# Nanobody substitutions against a DUF1330 protein

A surface that mixes acidic, basic and nonpolar groups poses a chemical problem: a side chain suited to one neighbor may be a poor match for the next. Here a nanobody faces such a site, largely helical, on a DUF1330 domain-containing protein from Pseudomonadota.

Target sequence: MPAAYMIVQIKITREEGWPEYRQKVAELFARHGGRHLVRGGPVEVLEGSYDGRRLVIFEFPSMDVIRSVWDSPDYAEVKKLREGAGELDVWAVPGV

Starting nanobody: EVQLVESGGGVVQPGGSLRLSCAASGFTDNIYASYWYRQAAGIERELIAAIDPDGSTYYVDSVKGRFTISRDNSENTMYLQMNSLRAEDTGLYYCARIQPLPGLGPNWRKMIWGQGTLVTVSS

All structures here are modeled, so every effect on binding is a prediction rather than a measurement. Each variant is built on, and compared with, the best design so far, called the template. Substitutions are always in the nanobody, whose residues are numbered sequentially rather than by an antibody scheme.

## Y35→T and T57→Y

In CDR1, Y35 hydrogen-bonds to target H32 and rests against target V65, while T57 in CDR2 grazes target P73. Together the substitutions are expected to hurt. No reliable binding pose emerges, perhaps because threonine cannot match tyrosine's reach, although either change could be responsible.

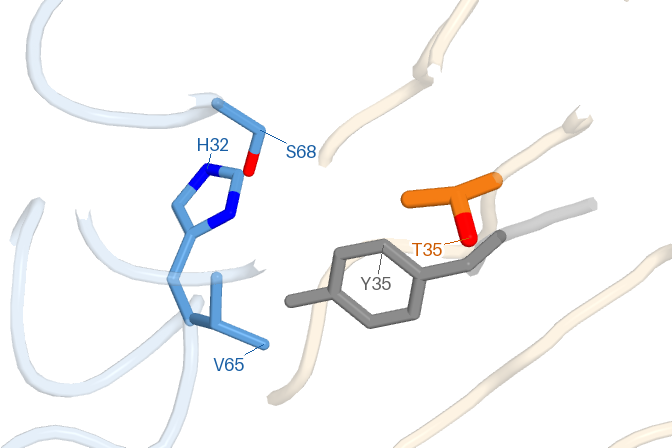
Y35→T near target H32, V65 and S68, with the old side chain gray, the new one orange and target residues blue. Throughout, dashed lines are the polar contacts of just the one model drawn; the discussion ignores those that don't recur across predictions.

## A33→I

A33 in CDR1 lies against target H32 and forms a backbone-to-backbone hydrogen bond with target R31. Isoleucine is expected to hurt. The pose is uncertain, but a branched side chain may hold the backbones apart.

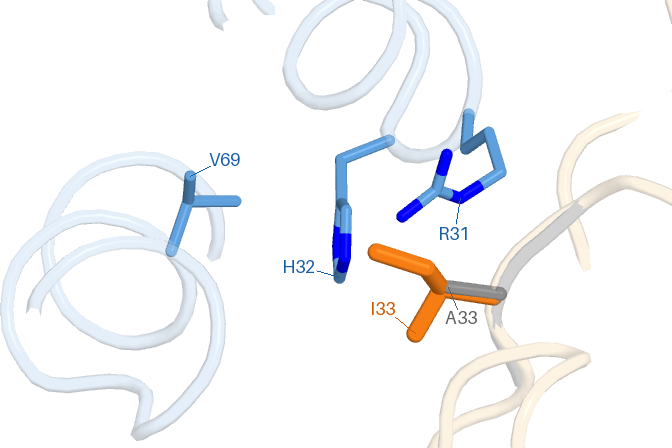
A33→I overlaid on the template's pose, with target R31, H32 and V69.

## D52→Q and Y58→E

In CDR2, D52 forms a salt bridge with target R31 and a hydrogen bond with target H32, close to the like charge of target D74. Nanobody Y58 covers target S68 and D71. This pair is expected to hurt, and its contacts are unresolved. Glutamine gives up the charge pairing, while glutamate may repel target D71.

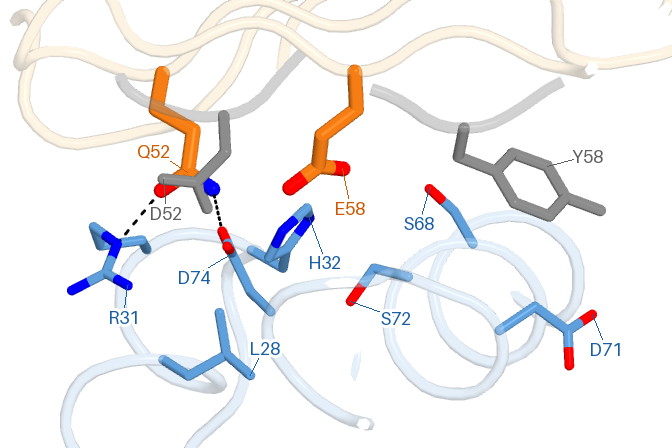
D52→Q and Y58→E with target R31, H32, S68, D71 and D74.

## Y32→G and A33→L

Y32 in CDR1 leans on target R31, beside the backbone hydrogen bond of nanobody A33. Replacing both is expected to hurt. The variant cannot be placed reliably; glycine may loosen the loop, or leucine may crowd the target.

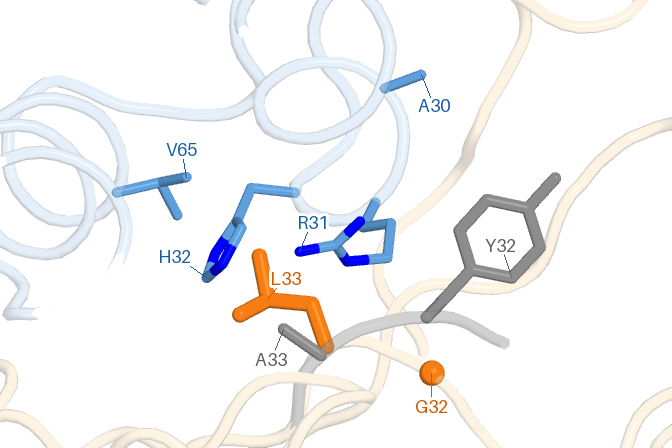
Y32→G and A33→L overlaid on the template's pose, with target R31 and H32.

## I98→P

I98 in CDR3 sits against target H32 and G33. Proline here is expected to hurt, and leaves the pose in doubt. Its ring restricts the backbone and could distort the base of the loop.

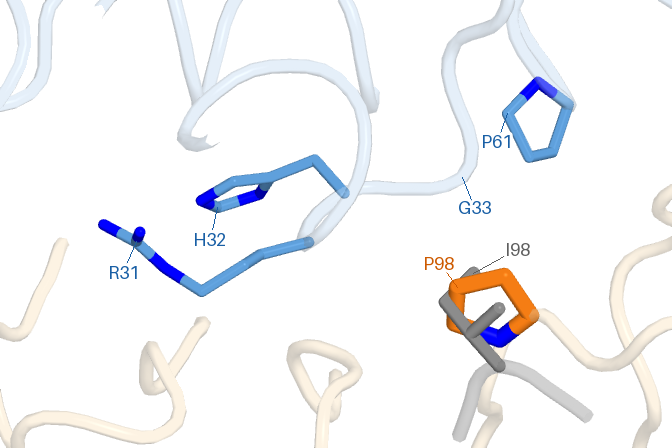
I98→P with target H32, G33 and P61.

## Y58→T

Threonine replaces the ring that covers target S68 and D71. The substitution is expected to hurt. No dependable contacts can be assigned, but the smaller side chain probably covers less of the helix.

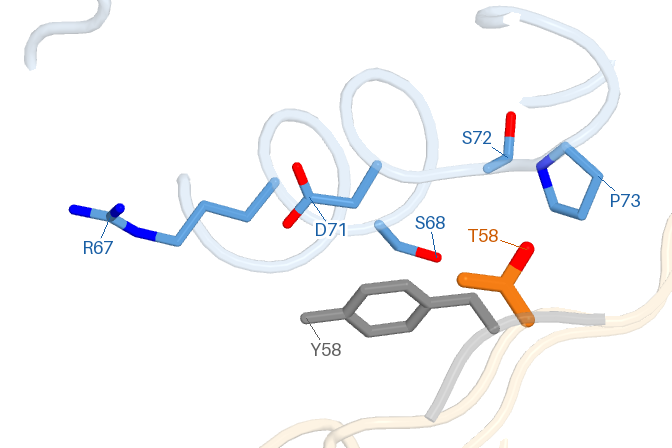
Y58→T with target S68 and D71.

## R109→Y

R109 in CDR3 contacts target G33. Exchanging it for tyrosine is expected to hurt. With the pose unsettled, a poor fit for the rigid ring is only a possibility.

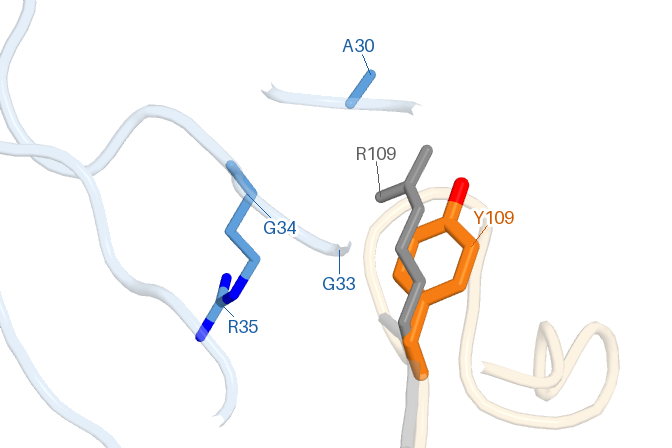
R109→Y overlaid on the template's pose, with target G33 and R35.

## D52→F and W108→G

Nanobody D52 bonds with target R31 and H32, and W108 in CDR3 lies against target R35. The combination is expected to hurt and yields no trustworthy pose. Phenylalanine cannot make aspartate's polar bonds, a plausible cause, though the glycine may contribute.

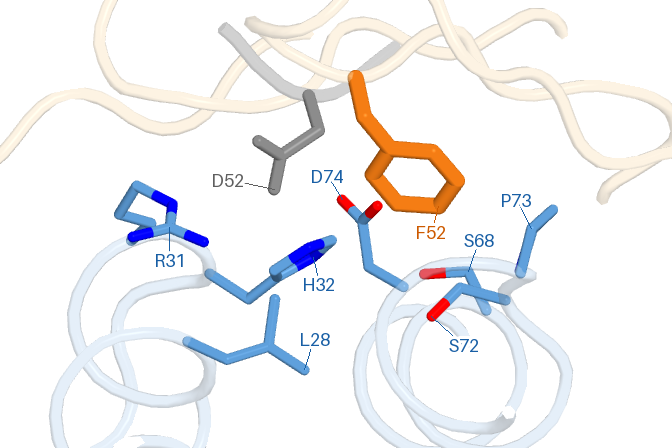
D52→F with target R31, H32 and D74.

## Y58→H

Histidine offers a smaller ring where tyrosine meets target S68 and D71. It too is expected to hurt. The geometry is uncertain, but together with the threonine result, this suggests that tyrosine's larger surface matters.

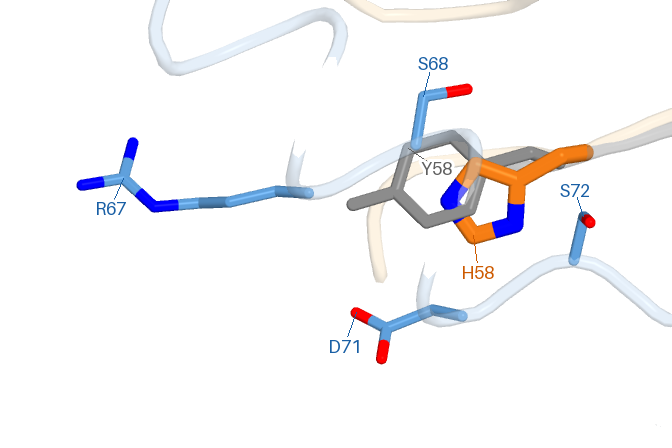
Y58→H with target S68 and D71.

## I31→N

I31 in CDR1 only brushes target R31. Asparagine is expected to help, and this variant becomes the template. The new side chain settles against target R31, while framework Y37 loses contact with target D64. A polar amide may suit the charged neighbor better than a hydrocarbon does.

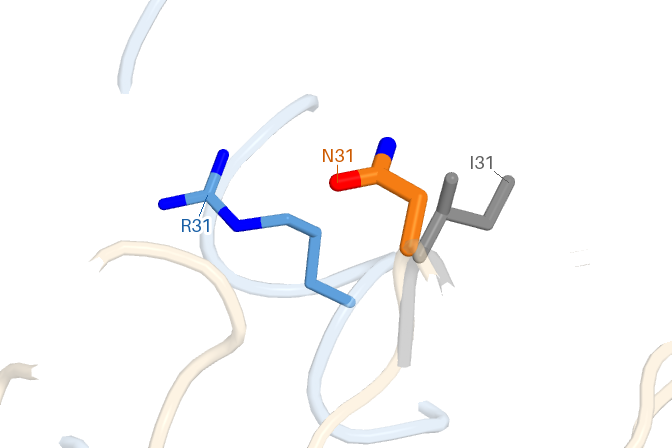
I31→N with target R31.

## A33→M and D52→Q

Nanobody A33 and D52 both engage target R31 and H32. Changing them together is expected to hurt greatly, and no credible pose results. Crowding at position 33 may compound the loss of the salt bridge.

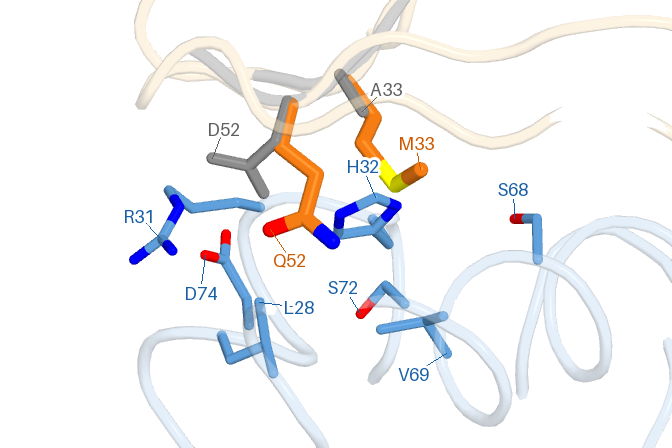
A33→M and D52→Q overlaid on the template's pose, with target R31, H32 and D74.

## D54→S and N107→G

D54 in CDR2 holds its negative charge near target D74, and N107 in CDR3 rests on target R35. These substitutions are expected to help greatly, and both enter the template.

Nanobody S54 now hydrogen-bonds to target D74, and nanobody S56 gains a hydrogen bond to that residue's backbone. The new glycine hardly reaches target R35. Trading repulsion for hydrogen bonding is the likeliest explanation, but neither substitution is tested alone, and glycine could also relax CDR3.

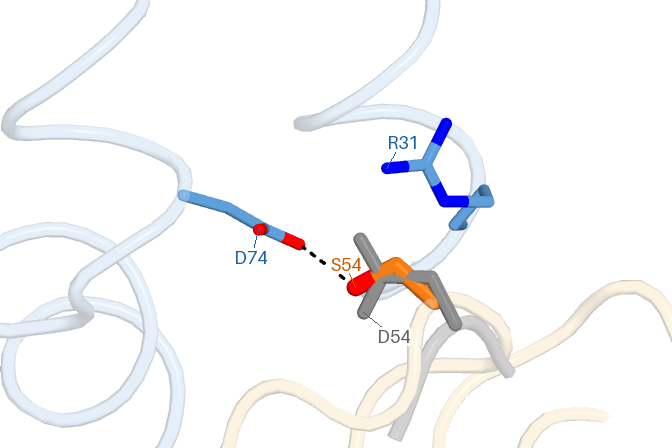
D54→S with target R31 and D74.

## W108→S

Serine replaces the large indole that lies against target R35. Predicted binding is about the same, so the template keeps tryptophan. Serine makes only glancing contact with the arginine, suggesting that this packing contributes little.

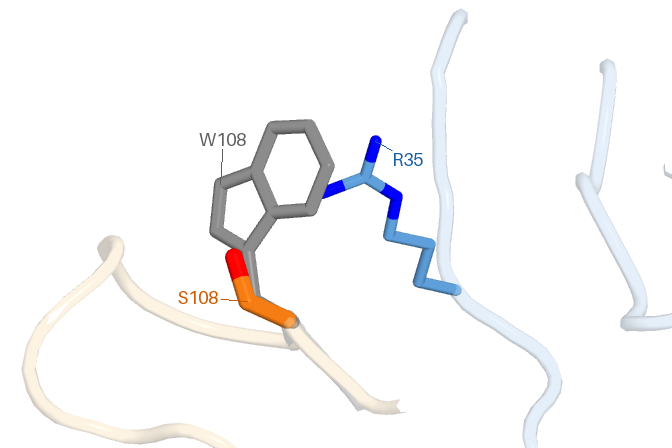
W108→S with target R35.

## I98→T

Threonine introduces a hydroxyl where isoleucine meets target H32 and G33. This is expected to hurt severely. The nanobody adopts a different pose, in which T98 touches and hydrogen-bonds to target D64. The original arrangement may depend on isoleucine's nonpolar shape, which neither threonine nor proline reproduces. A new hydrogen bond need not mean a better interface.

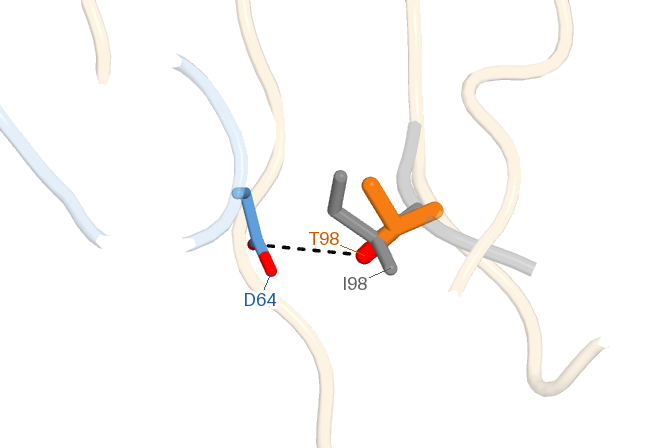
I98→T with target D64, the template overlaid on the new pose.

## W108→F

A smaller aromatic ring replaces the tryptophan beside target R35. The change is expected neither to help nor to hurt appreciably, and the template stands. Phenylalanine preserves the contact, yet fares much as serine does, which points to a tolerant position.

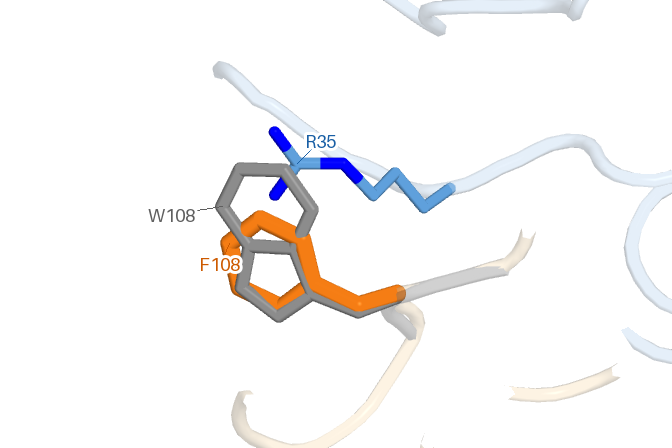
W108→F with target R35.

## Y32→I

Isoleucine replaces the tyrosine leaning on target R31. It is expected to hurt greatly. The new residue still touches that arginine, while nanobody I98 gains contact with target P61 and framework L47 parts from target S68. These shifts do not clearly explain so large an effect; a flat ring may suit arginine's planar guanidinium group better than a branched chain does.

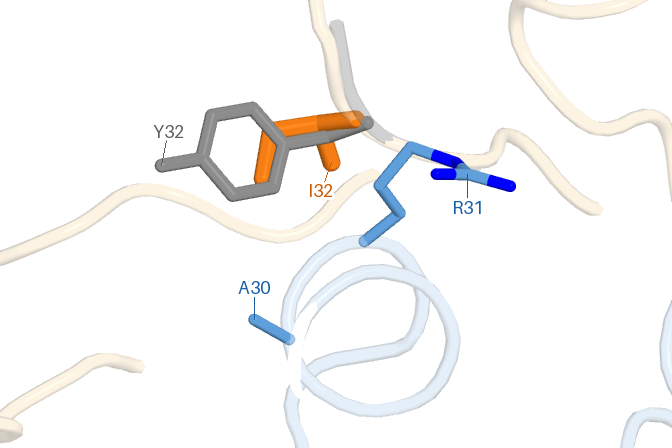
Y32→I with target A30 and R31.

## R109→A

In the current template, R109 forms a salt bridge with target E59 and hydrogen-bonds to the backbones of target G33 and E59. It also presses against target G33 and the positively charged target R35. Alanine is expected to help, and joins the template.

It scarcely touches target G33, and nanobody N31 loses its packing against target R31. Lost contacts alone do not explain the gain. Possibly the cost of desolvating arginine and holding it near a like charge outweighs its bonds. Tyrosine also removes the charge but fares worse on an earlier template, so small size may matter too.

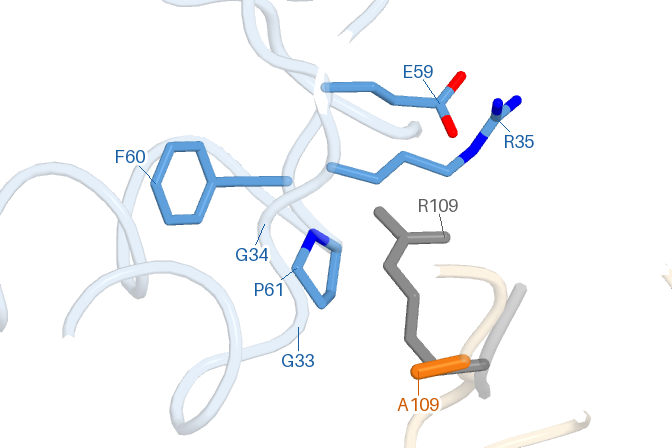
R109→A with target G33, R35 and E59.

## Y32→W and D52→Y

Nanobody Y32 rests on target R31, while nanobody D52 bonds with target R31 and H32. Enlarging both is expected to hurt severely. No pose is well supported; the missing charge, the added bulk or both may be responsible.

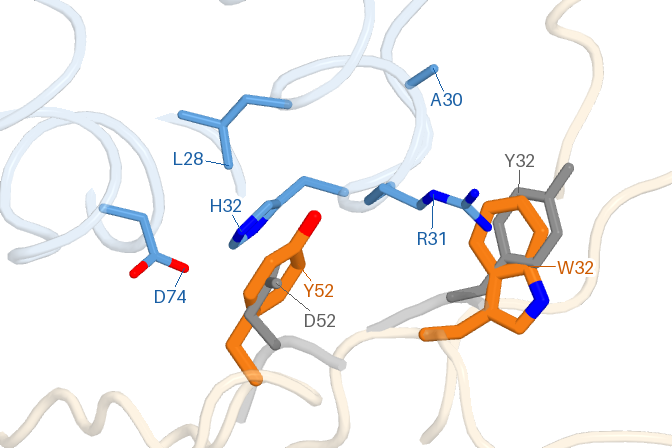
Y32→W and D52→Y with target R31, H32 and D74.

## The design with I31→N, D54→S, N107→G and R109→A

The best design carries these four substitutions. It has a confidently modeled interface and is predicted to bind far better than the starting nanobody.

Final sequence: EVQLVESGGGVVQPGGSLRLSCAASGFTDNNYASYWYRQAAGIERELIAAIDPSGSTYYVDSVKGRFTISRDNSENTMYLQMNSLRAEDTGLYYCARIQPLPGLGPGWAKMIWGQGTLVTVSS

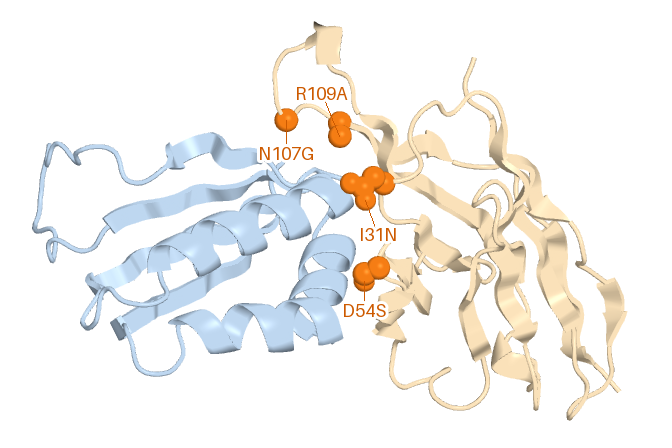
The final complex, with the target pale blue, the nanobody pale orange and the substituted side chains as orange spheres.

## What this target wants from a binder

The predictions favor an interface centered on target R31 and H32. Around them, the nanobody does best with an aromatic Y32, a small A33, a hydrogen-bonding Y35, an acidic D52 and a nonpolar I98, although the evidence for Y35 and D52 comes only from paired substitutions. Over target S68 and D71, tyrosine at nanobody position 58 is preferred to threonine or histidine.

Around this core, the predictions favor modest, uncharged nanobody residues: asparagine at 31, serine at 54 together with glycine at 107, and alanine at 109. Position 108 accepts either a ring or serine. They argue against added bulk at 33, loss of the tyrosine at 32, and proline or threonine at 98. Like charges near target D74 and R35 also appear best avoided, with nanobody D52 the exception, probably because its bonds to target R31 and H32 repay the cost.